# Nanobody substitutions against Neorickettsia ribosome-recycling factor

A surface built from helices and loops poses a mixed chemical problem: charged side chains, nonpolar patches and exposed backbone groups lie close together, and a binder must make up for the water it strips from the polar ones. Here that surface belonged to ribosome-recycling factor from Neorickettsia. Every structure and outcome below reflects how a structure prediction model saw the interface, and none was measured in a laboratory.

Target sequence: MLEDVIKETNDKLRSSYEVFLSDLKGIRSGSLSVSILDGVIVSTHMGKLRLNQVASLSVVNNKMLSVQVWDKSTVGAVKDAILTSNLGMNPIVEGSVLRLPVPDLTEERRKELVKVLKKYGDRAKVAVRNIRRDAISRIKVLEKAKEISENDMHALLKKIDKIISEEDARIDDAVSKKETDILKV

Starting nanobody: EVQLVESGGRLVRTGGSLRLSCAASGFTFSPYLMGWFRQAPGKEREVVAAINANDGSTTHASFVKGRFTISRDNAKNTVYLQMNSLKPEDTAVYYCAALPPGVRDGKESYYYWGQGTQVTVSS

Predicted starting complex, target first:
Amino acid sequence: MLEDVIKETNDKLRSSYEVFLSDLKGIRSGSLSVSILDGVIVSTHMGKLRLNQVASLSVVNNKMLSVQVWDKSTVGAVKDAILTSNLGMNPIVEGSVLRLPVPDLTEERRKELVKVLKKYGDRAKVAVRNIRRDAISRIKVLEKAKEISENDMHALLKKIDKIISEEDARIDDAVSKKETDILKV
Amino acid sequence: EVQLVESGGRLVRTGGSLRLSCAASGFTFSPYLMGWFRQAPGKEREVVAAINANDGSTTHASFVKGRFTISRDNAKNTVYLQMNSLKPEDTAVYYCAALPPGVRDGKESYYYWGQGTQVTVSS
């Protein structure tokens, strides 16, 4: 079915973009968000849990995050997980609450983070090219099997090129916006 | 120009010991998260150990079970992996990797990579 190829391609692009956005959230920037902690894994006696499975997260102000740990016995594990996350945060423990002062980034550090950002952008574009390649291959197989006409094949290929071009532009735009946010003093 | 150069990989017998070194240059070494990874033929690359810049704290994969120890010497811009009680299952190419601070540590987050050093453990 012609619509099945387009729908599958859009679904794959949506999933790929979500992974890319998650990667971007893991890079420190000028704006502060709890999303930078989304990937933090806490090693408890009950196993490895995501931070949001053991605590409530909030932004106190532009330079501080707060982590309200639900079970006081896991506070130490949460502190250790944040320390080992490579985010430059040194938690201050106040009972069941961890306060996370977020130090300013130096210009040198900001430039290094932009390099990581560019790598994540390039990786996202590789994923898009692979999705394009798979879609084109499937369309050509359908035409060779005479399940679609040659005219249908050309129409689908053109639509795929448009969808892919729009996705590349979305990735470029997200990278540019994040770069501006990282470099903002 | 950033370079990570691994050394020390060789053939050893089961039960033997080996120390890998990774010399870093081209960046300010001390604030970086450093890690050792390995990749056996036909397998996905996997983390072996990591050592933080902040407090020198370390993490080790469960499959090494206290047999491997990561350490760093910031004066020499070098990270080490001491490997004891080696098993044939430890046979792999071992890679050194680095991540600048301010990027969340993750499965695919490491930015700088070495070329790798081959470790082979014979029965």

Residues are numbered sequentially along each chain, without an antibody numbering scheme. The starting nanobody touched the target mainly through its third binding loop, CDR3, with help from CDR1. Each mutant was made from the best design so far, the incumbent, and compared with it.

## Tyr112→His

Tyr112→His made the nanobody far less likely to bind, by the model. This CDR3 tyrosine had only grazed the target's Lys115, and the mutant could not be placed with confidence. Histidine is smaller and more polar, but so light a contact did not explain so large a loss.

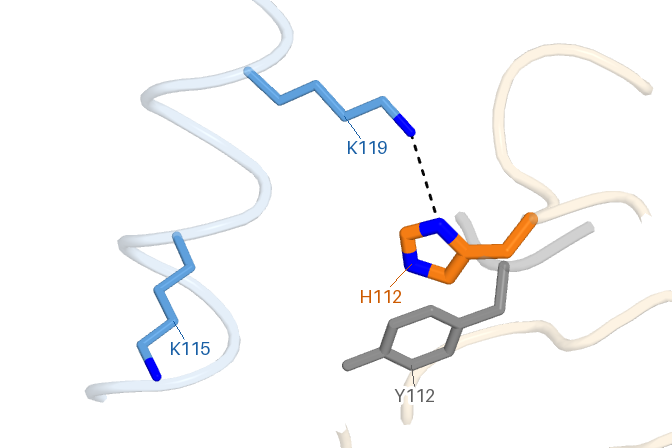
Tyr112→His beside target Lys115 and Lys119, with the old side chain in gray, the new one in orange and target residues in blue. Here and below, any dashes link polar atoms that lie close in one sampled model; a bond that most other predictions lack is treated as absent in the text.

## Gly102→Ile

With Gly102→Ile, the modelled interface deteriorated sharply. The backbone of this CDR3 glycine had hydrogen-bonded to the backbones of target Arg28 and Asn86, both in loops. No reliable pose remained, perhaps because a branched, nonpolar side chain fitted poorly beside those polar pairings.

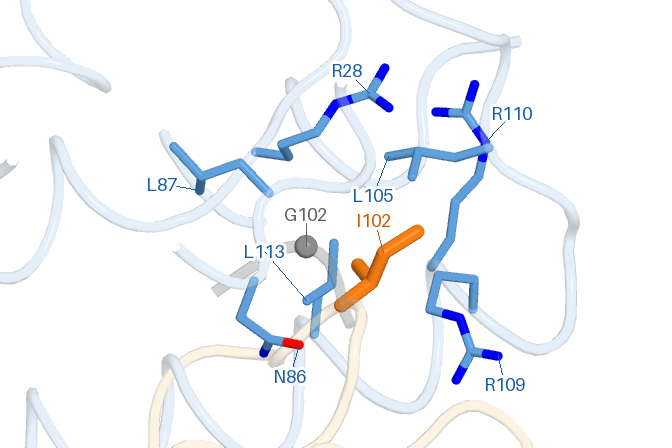
Gly102→Ile, laid onto the incumbent's pose, among target Arg28, Asn86, Leu105 and Arg109.

## Asn52→Gln

The model judged Asn52→Gln, in CDR2, much less likely to bind. Asparagine had made only glancing contact with target Leu83 and Thr84. Glutamine kept the amide and added a methylene, yet the placement of the nanobody became uncertain. The contacts offered no clear reason.

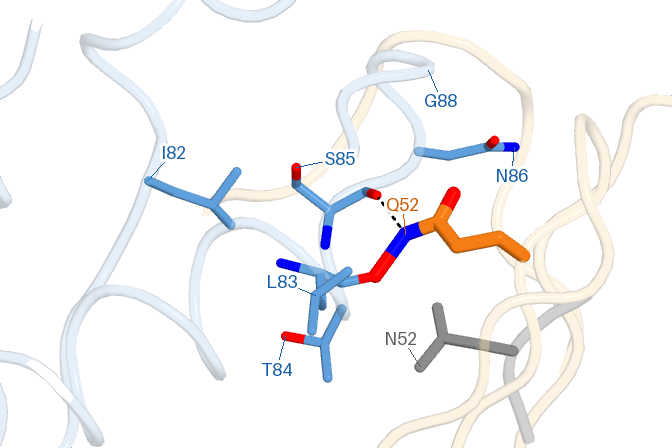
Asn52→Gln next to target Leu83, Thr84 and Asn86.

## Pro101→Asn

Pro101→Asn caused a large deterioration in the modelled interface. The CDR3 proline had rested against target Arg109, whereas the mutant had no dependable pose. Proline restricts its own backbone, so asparagine may have loosened the loop as well as removing a nonpolar surface.

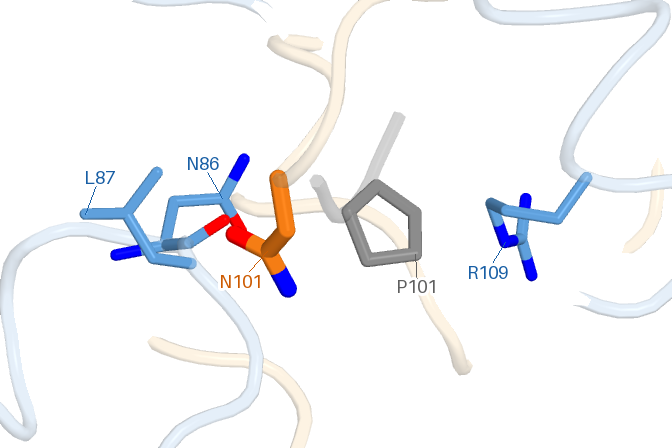
Pro101→Asn, overlaid on the incumbent's pose, with target Asn86, Leu87 and Arg109.

## Tyr32→Asn

After Tyr32→Asn in CDR1, binding was far less likely, by the model. Tyrosine had formed a hydrogen bond with Glu112 on a target helix, and the mutant's contacts could not be assigned. Asparagine can also donate hydrogen bonds, but it was probably too short to span the same gap.

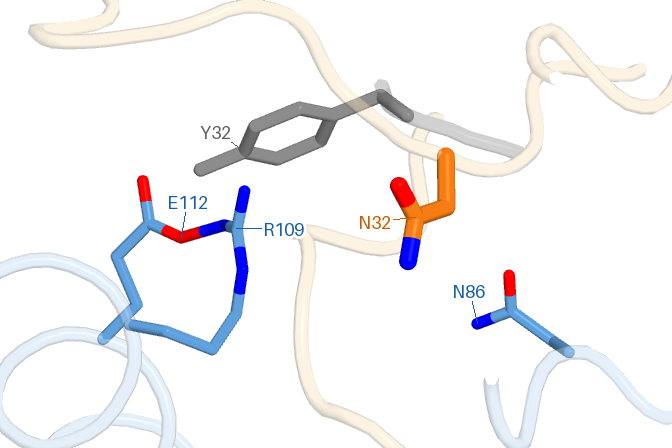
Tyr32→Asn, set on the incumbent's pose, near target Asn86, Arg109 and Glu112.

## Arg104→Ser

The modelled interface deteriorated severely with Arg104→Ser. This CDR3 arginine had hydrogen-bonded to the backbones of target Ser22 and Ile36, paired its own backbone with that of Gly26, and lain against Gly26 and Gly39. Serine gave no trustworthy arrangement, plausibly because it lacked the reach and the multiple donors of arginine.

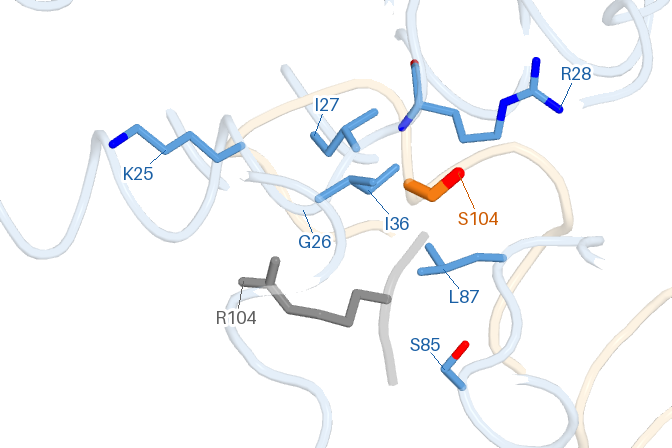
Arg104→Ser, laid onto the incumbent's pose, with target Gly26, Ile36 and Leu87.

## Tyr110→Thr

Tyr110→Thr left the nanobody much less likely to bind in the model's view. This CDR3 residue had used its backbone to hydrogen-bond with target Lys119. Threonine could in principle do the same, so that bond alone did not explain why the pose became uncertain. The ring may have supported the loop's shape.

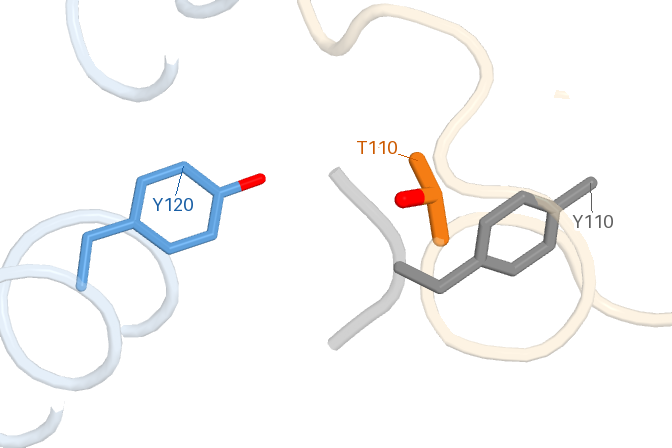
Tyr110→Thr beside target Tyr120.

## Gly102→Arg

Gly102→Arg made the modelled interface much worse. Where glycine had paired with the backbones of target Arg28 and Asn86, arginine yielded no credible pose. A long, positive side chain may have been both crowded and repelled near the target's Arg28 and Arg109.

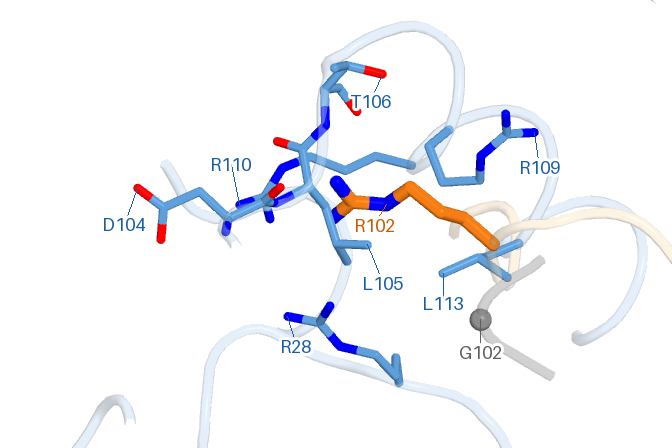
Gly102→Arg, overlaid on the incumbent's pose, among target Arg28, Leu105, Arg109 and Arg110.

## Pro101→Thr

By the model, the Pro101→Thr mutant was far less likely to bind. Proline's contact with target Arg109 gave way to an unresolved interface. Threonine's branching restricts the backbone somewhat, but it failed as asparagine had, suggesting that the proline ring itself mattered.

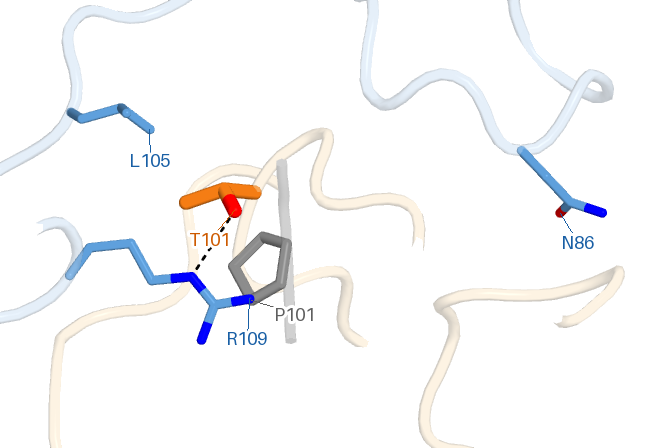
Pro101→Thr near target Asn86, Leu105 and Arg109.

## Val103→Thr

With Val103→Thr in CDR3, the modelled interface deteriorated greatly. Valine had touched target Val116 while its backbone hydrogen-bonded to Asn86; the mutant could not be positioned reliably. Threonine has nearly the same shape, with a hydroxyl in place of a methyl, so the likely cost was a polar group in a nonpolar contact.

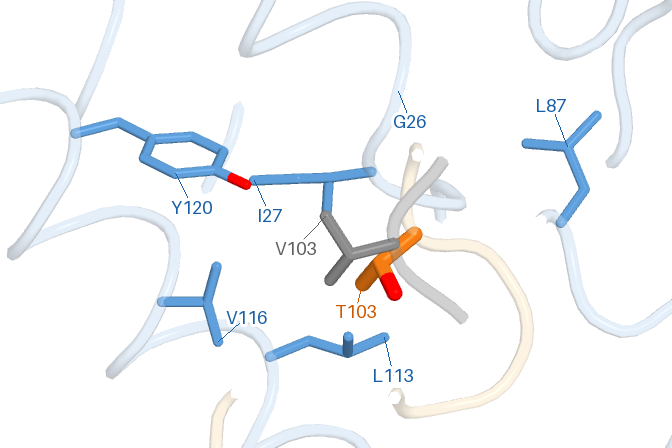
Val103→Thr among target Ile27, Leu87, Leu113 and Val116.

## Gly102→Tyr

The model rated Gly102→Tyr much less likely to bind. Glycine's backbone bonds to target Arg28 and Asn86 could no longer be traced in any settled pose. A large, rigid ring may have been too much to accommodate between these target loops.

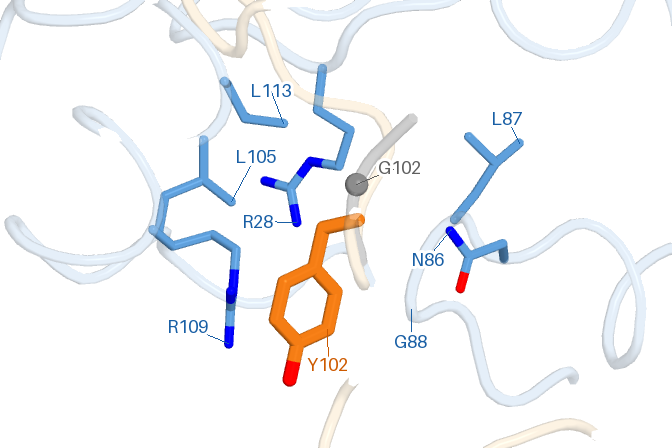
Gly102→Tyr, set on the incumbent's pose, with target Arg28, Asn86, Leu105 and Leu113.

## Pro100→Glu

A steep deterioration of the modelled interface followed Pro100→Glu. This CDR3 proline had lain against target Glu112 and made a backbone hydrogen bond to Asn86. Glutamate left the pose in doubt, possibly because it freed the backbone and brought a negative charge close to the target's own glutamate.

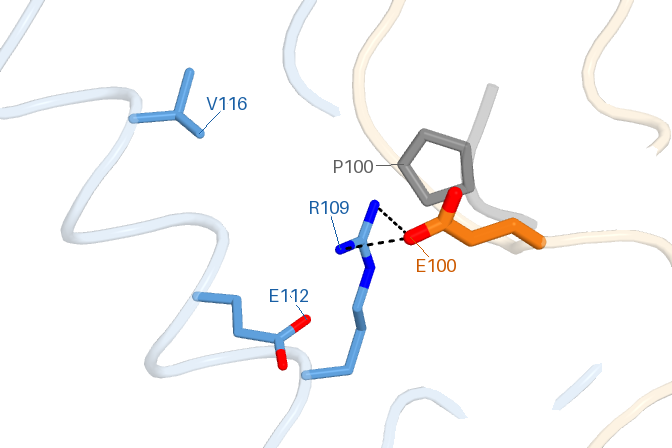
Pro100→Glu facing target Arg109, Glu112 and Val116.

## Gly102→Thr

Gly102→Thr made binding far less likely, according to the model. No convincing arrangement replaced glycine's backbone pairing with target Arg28 and Asn86. Threonine, like isoleucine, branches right next to the backbone, which may have strained the local conformation without adding a compensating interaction.

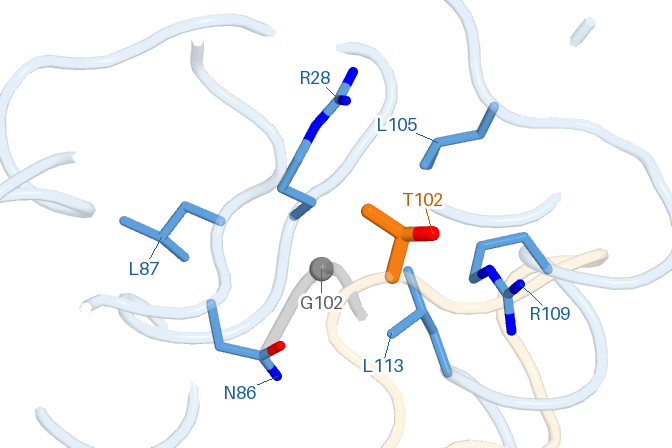
Gly102→Thr, laid onto the incumbent's pose, near target Arg28, Asn86 and Arg109.

## Tyr111→Phe

With Tyr111→Phe, the modelled interface improved, and this mutant replaced the starting design as the incumbent. Both rings lay against Lys115, Val116 and Lys119 on a target helix. Elsewhere, binder Tyr32 gained contact with target Arg109, binder Leu99 met target Asn86, and binder Tyr112 formed a hydrogen bond to target Glu112.

Lysine has a long hydrocarbon stem beneath its charge, so lysines flanking a valine can offer a largely nonpolar surface. Removing the hydroxyl from this CDR3 ring may have suited that surface and let neighbouring residues settle closer.

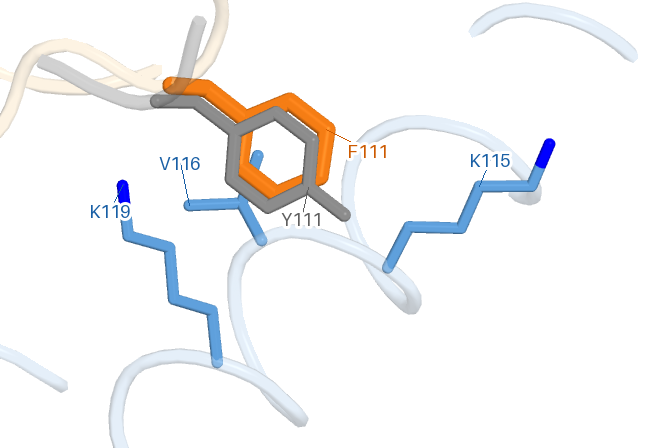
Tyr111→Phe against target Lys115, Val116 and Lys119.

## Leu33→Asn

Leu33→Asn, in CDR1, made the nanobody more likely to bind, by the model, and was carried forward with Phe111. Asparagine touched target Asn86 just as leucine had. Binder Tyr112 gained packing against target Glu112, while binder Tyr32 lost its packing against target Arg109. A small amide was plausibly a better neighbour for the polar Asn86, although no new hydrogen bond appeared to confirm that reading.

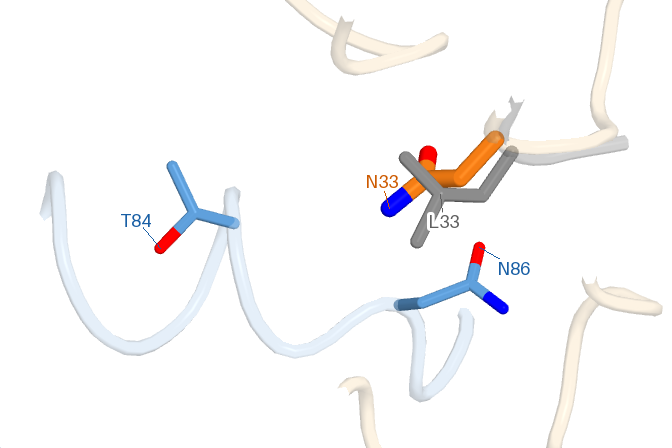
Leu33→Asn beside target Thr84 and Asn86.

## Arg104→Thr

The modelled interface deteriorated heavily with Arg104→Thr, so the incumbent kept its arginine. That residue had hydrogen-bonded to the target backbone at Ser22, Gly26 and Ile36 and rested against Gly26, Gly39 and Leu87. Threonine, like serine, gave no secure pose, suggesting that a short hydroxyl side chain could not cover this stretch.

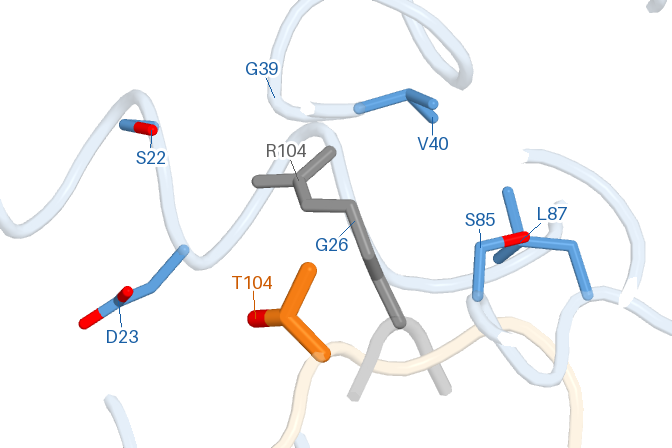
Arg104→Thr, overlaid on the incumbent's pose, with target Ser22, Gly26, Gly39 and Leu87.

## Gly102→Asp

The Gly102→Asp mutant was more likely to bind, by the model, and became the incumbent. Aspartate kept glycine's backbone hydrogen bonds to target Arg28 and Asn86. It added salt bridges to the target's Arg28 and Arg109, and packed against both arginines as well as Leu105 and Leu113.

There were costs elsewhere. Binder Arg104 lost its hydrogen bond to the backbone of target Ile36, binder Asp105 its packing against target Ser85, and binder Glu108 a salt bridge with target Arg123.

The position evidently had room for a side chain, and a short, negative one probably suited the flanking arginines as isoleucine, arginine, tyrosine and threonine had not. Those were tried before Phe111 and Asn33 entered the binder, however, so the comparison was imperfect.

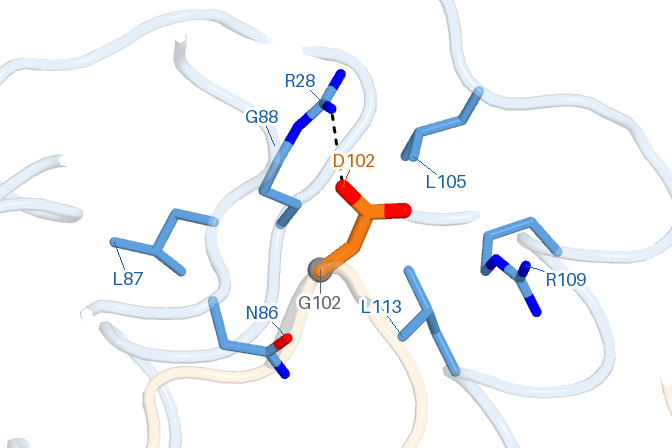
Gly102→Asp among target Arg28, Asn86, Leu105, Arg109 and Leu113.

## Leu33→Asn + Gly102→Asp + Tyr111→Phe

The best design overall carried Leu33→Asn + Gly102→Asp + Tyr111→Phe. By the model, it was far more likely to bind than the starting nanobody, and its interface was predicted with confidence. CDR3 still dominated, while Asn52 and Asn54 in the binder's CDR2 hydrogen-bonded to the backbones of target Thr84 and Leu83, respectively.

Final nanobody: EVQLVESGGRLVRTGGSLRLSCAASGFTFSPYNMGWFRQAPGKEREVVAAINANDGSTTHASFVKGRFTISRDNAKNTVYLQMNSLKPEDTAVYYCAALPPDVRDGKESYFYWGQGTQVTVSS

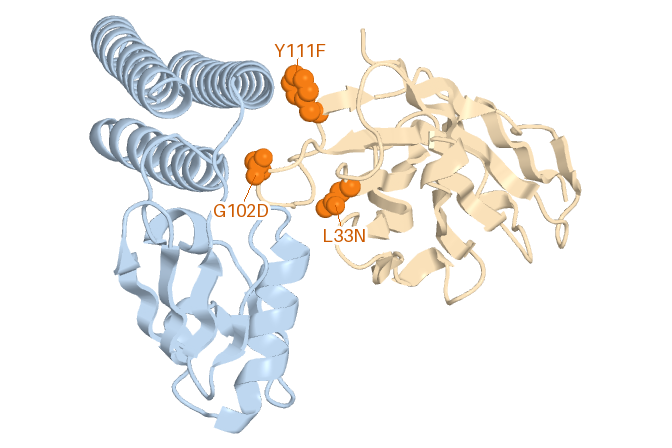
The whole final complex, with the target in pale blue, the binder in pale orange and the side chains from Leu33→Asn + Gly102→Asp + Tyr111→Phe as orange spheres.

## What this target wants from a binder

The predictions favored a CDR3 whose residues 100 to 105 used their backbone to hydrogen-bond with target Gly26, Arg28, Ser85 and Asn86. Within that stretch they preferred prolines at 100 and 101, a short acidic side chain at 102 between target Arg28 and Arg109, nonpolar valine at 103 against target Val116, and a long arginine at 104 reaching toward target Ser22.

Around this core, they favored phenylalanine at binder position 111 on the patch formed by target Lys115, Val116 and Lys119. They also favored tyrosines at binder positions 32 and 112, bonded to target Glu112, and asparagine over leucine at binder position 33.

The binder changes to avoid, by the model, were replacing either proline with the polar residues tried, shortening Arg104 or Tyr32, making Val103 polar, and putting a bulky, positive or β-branched side chain at 102. Asn52, Tyr110 and Tyr112 also tolerated their substitutions poorly, so a light or backbone-only contact was no guarantee that a position was free to change.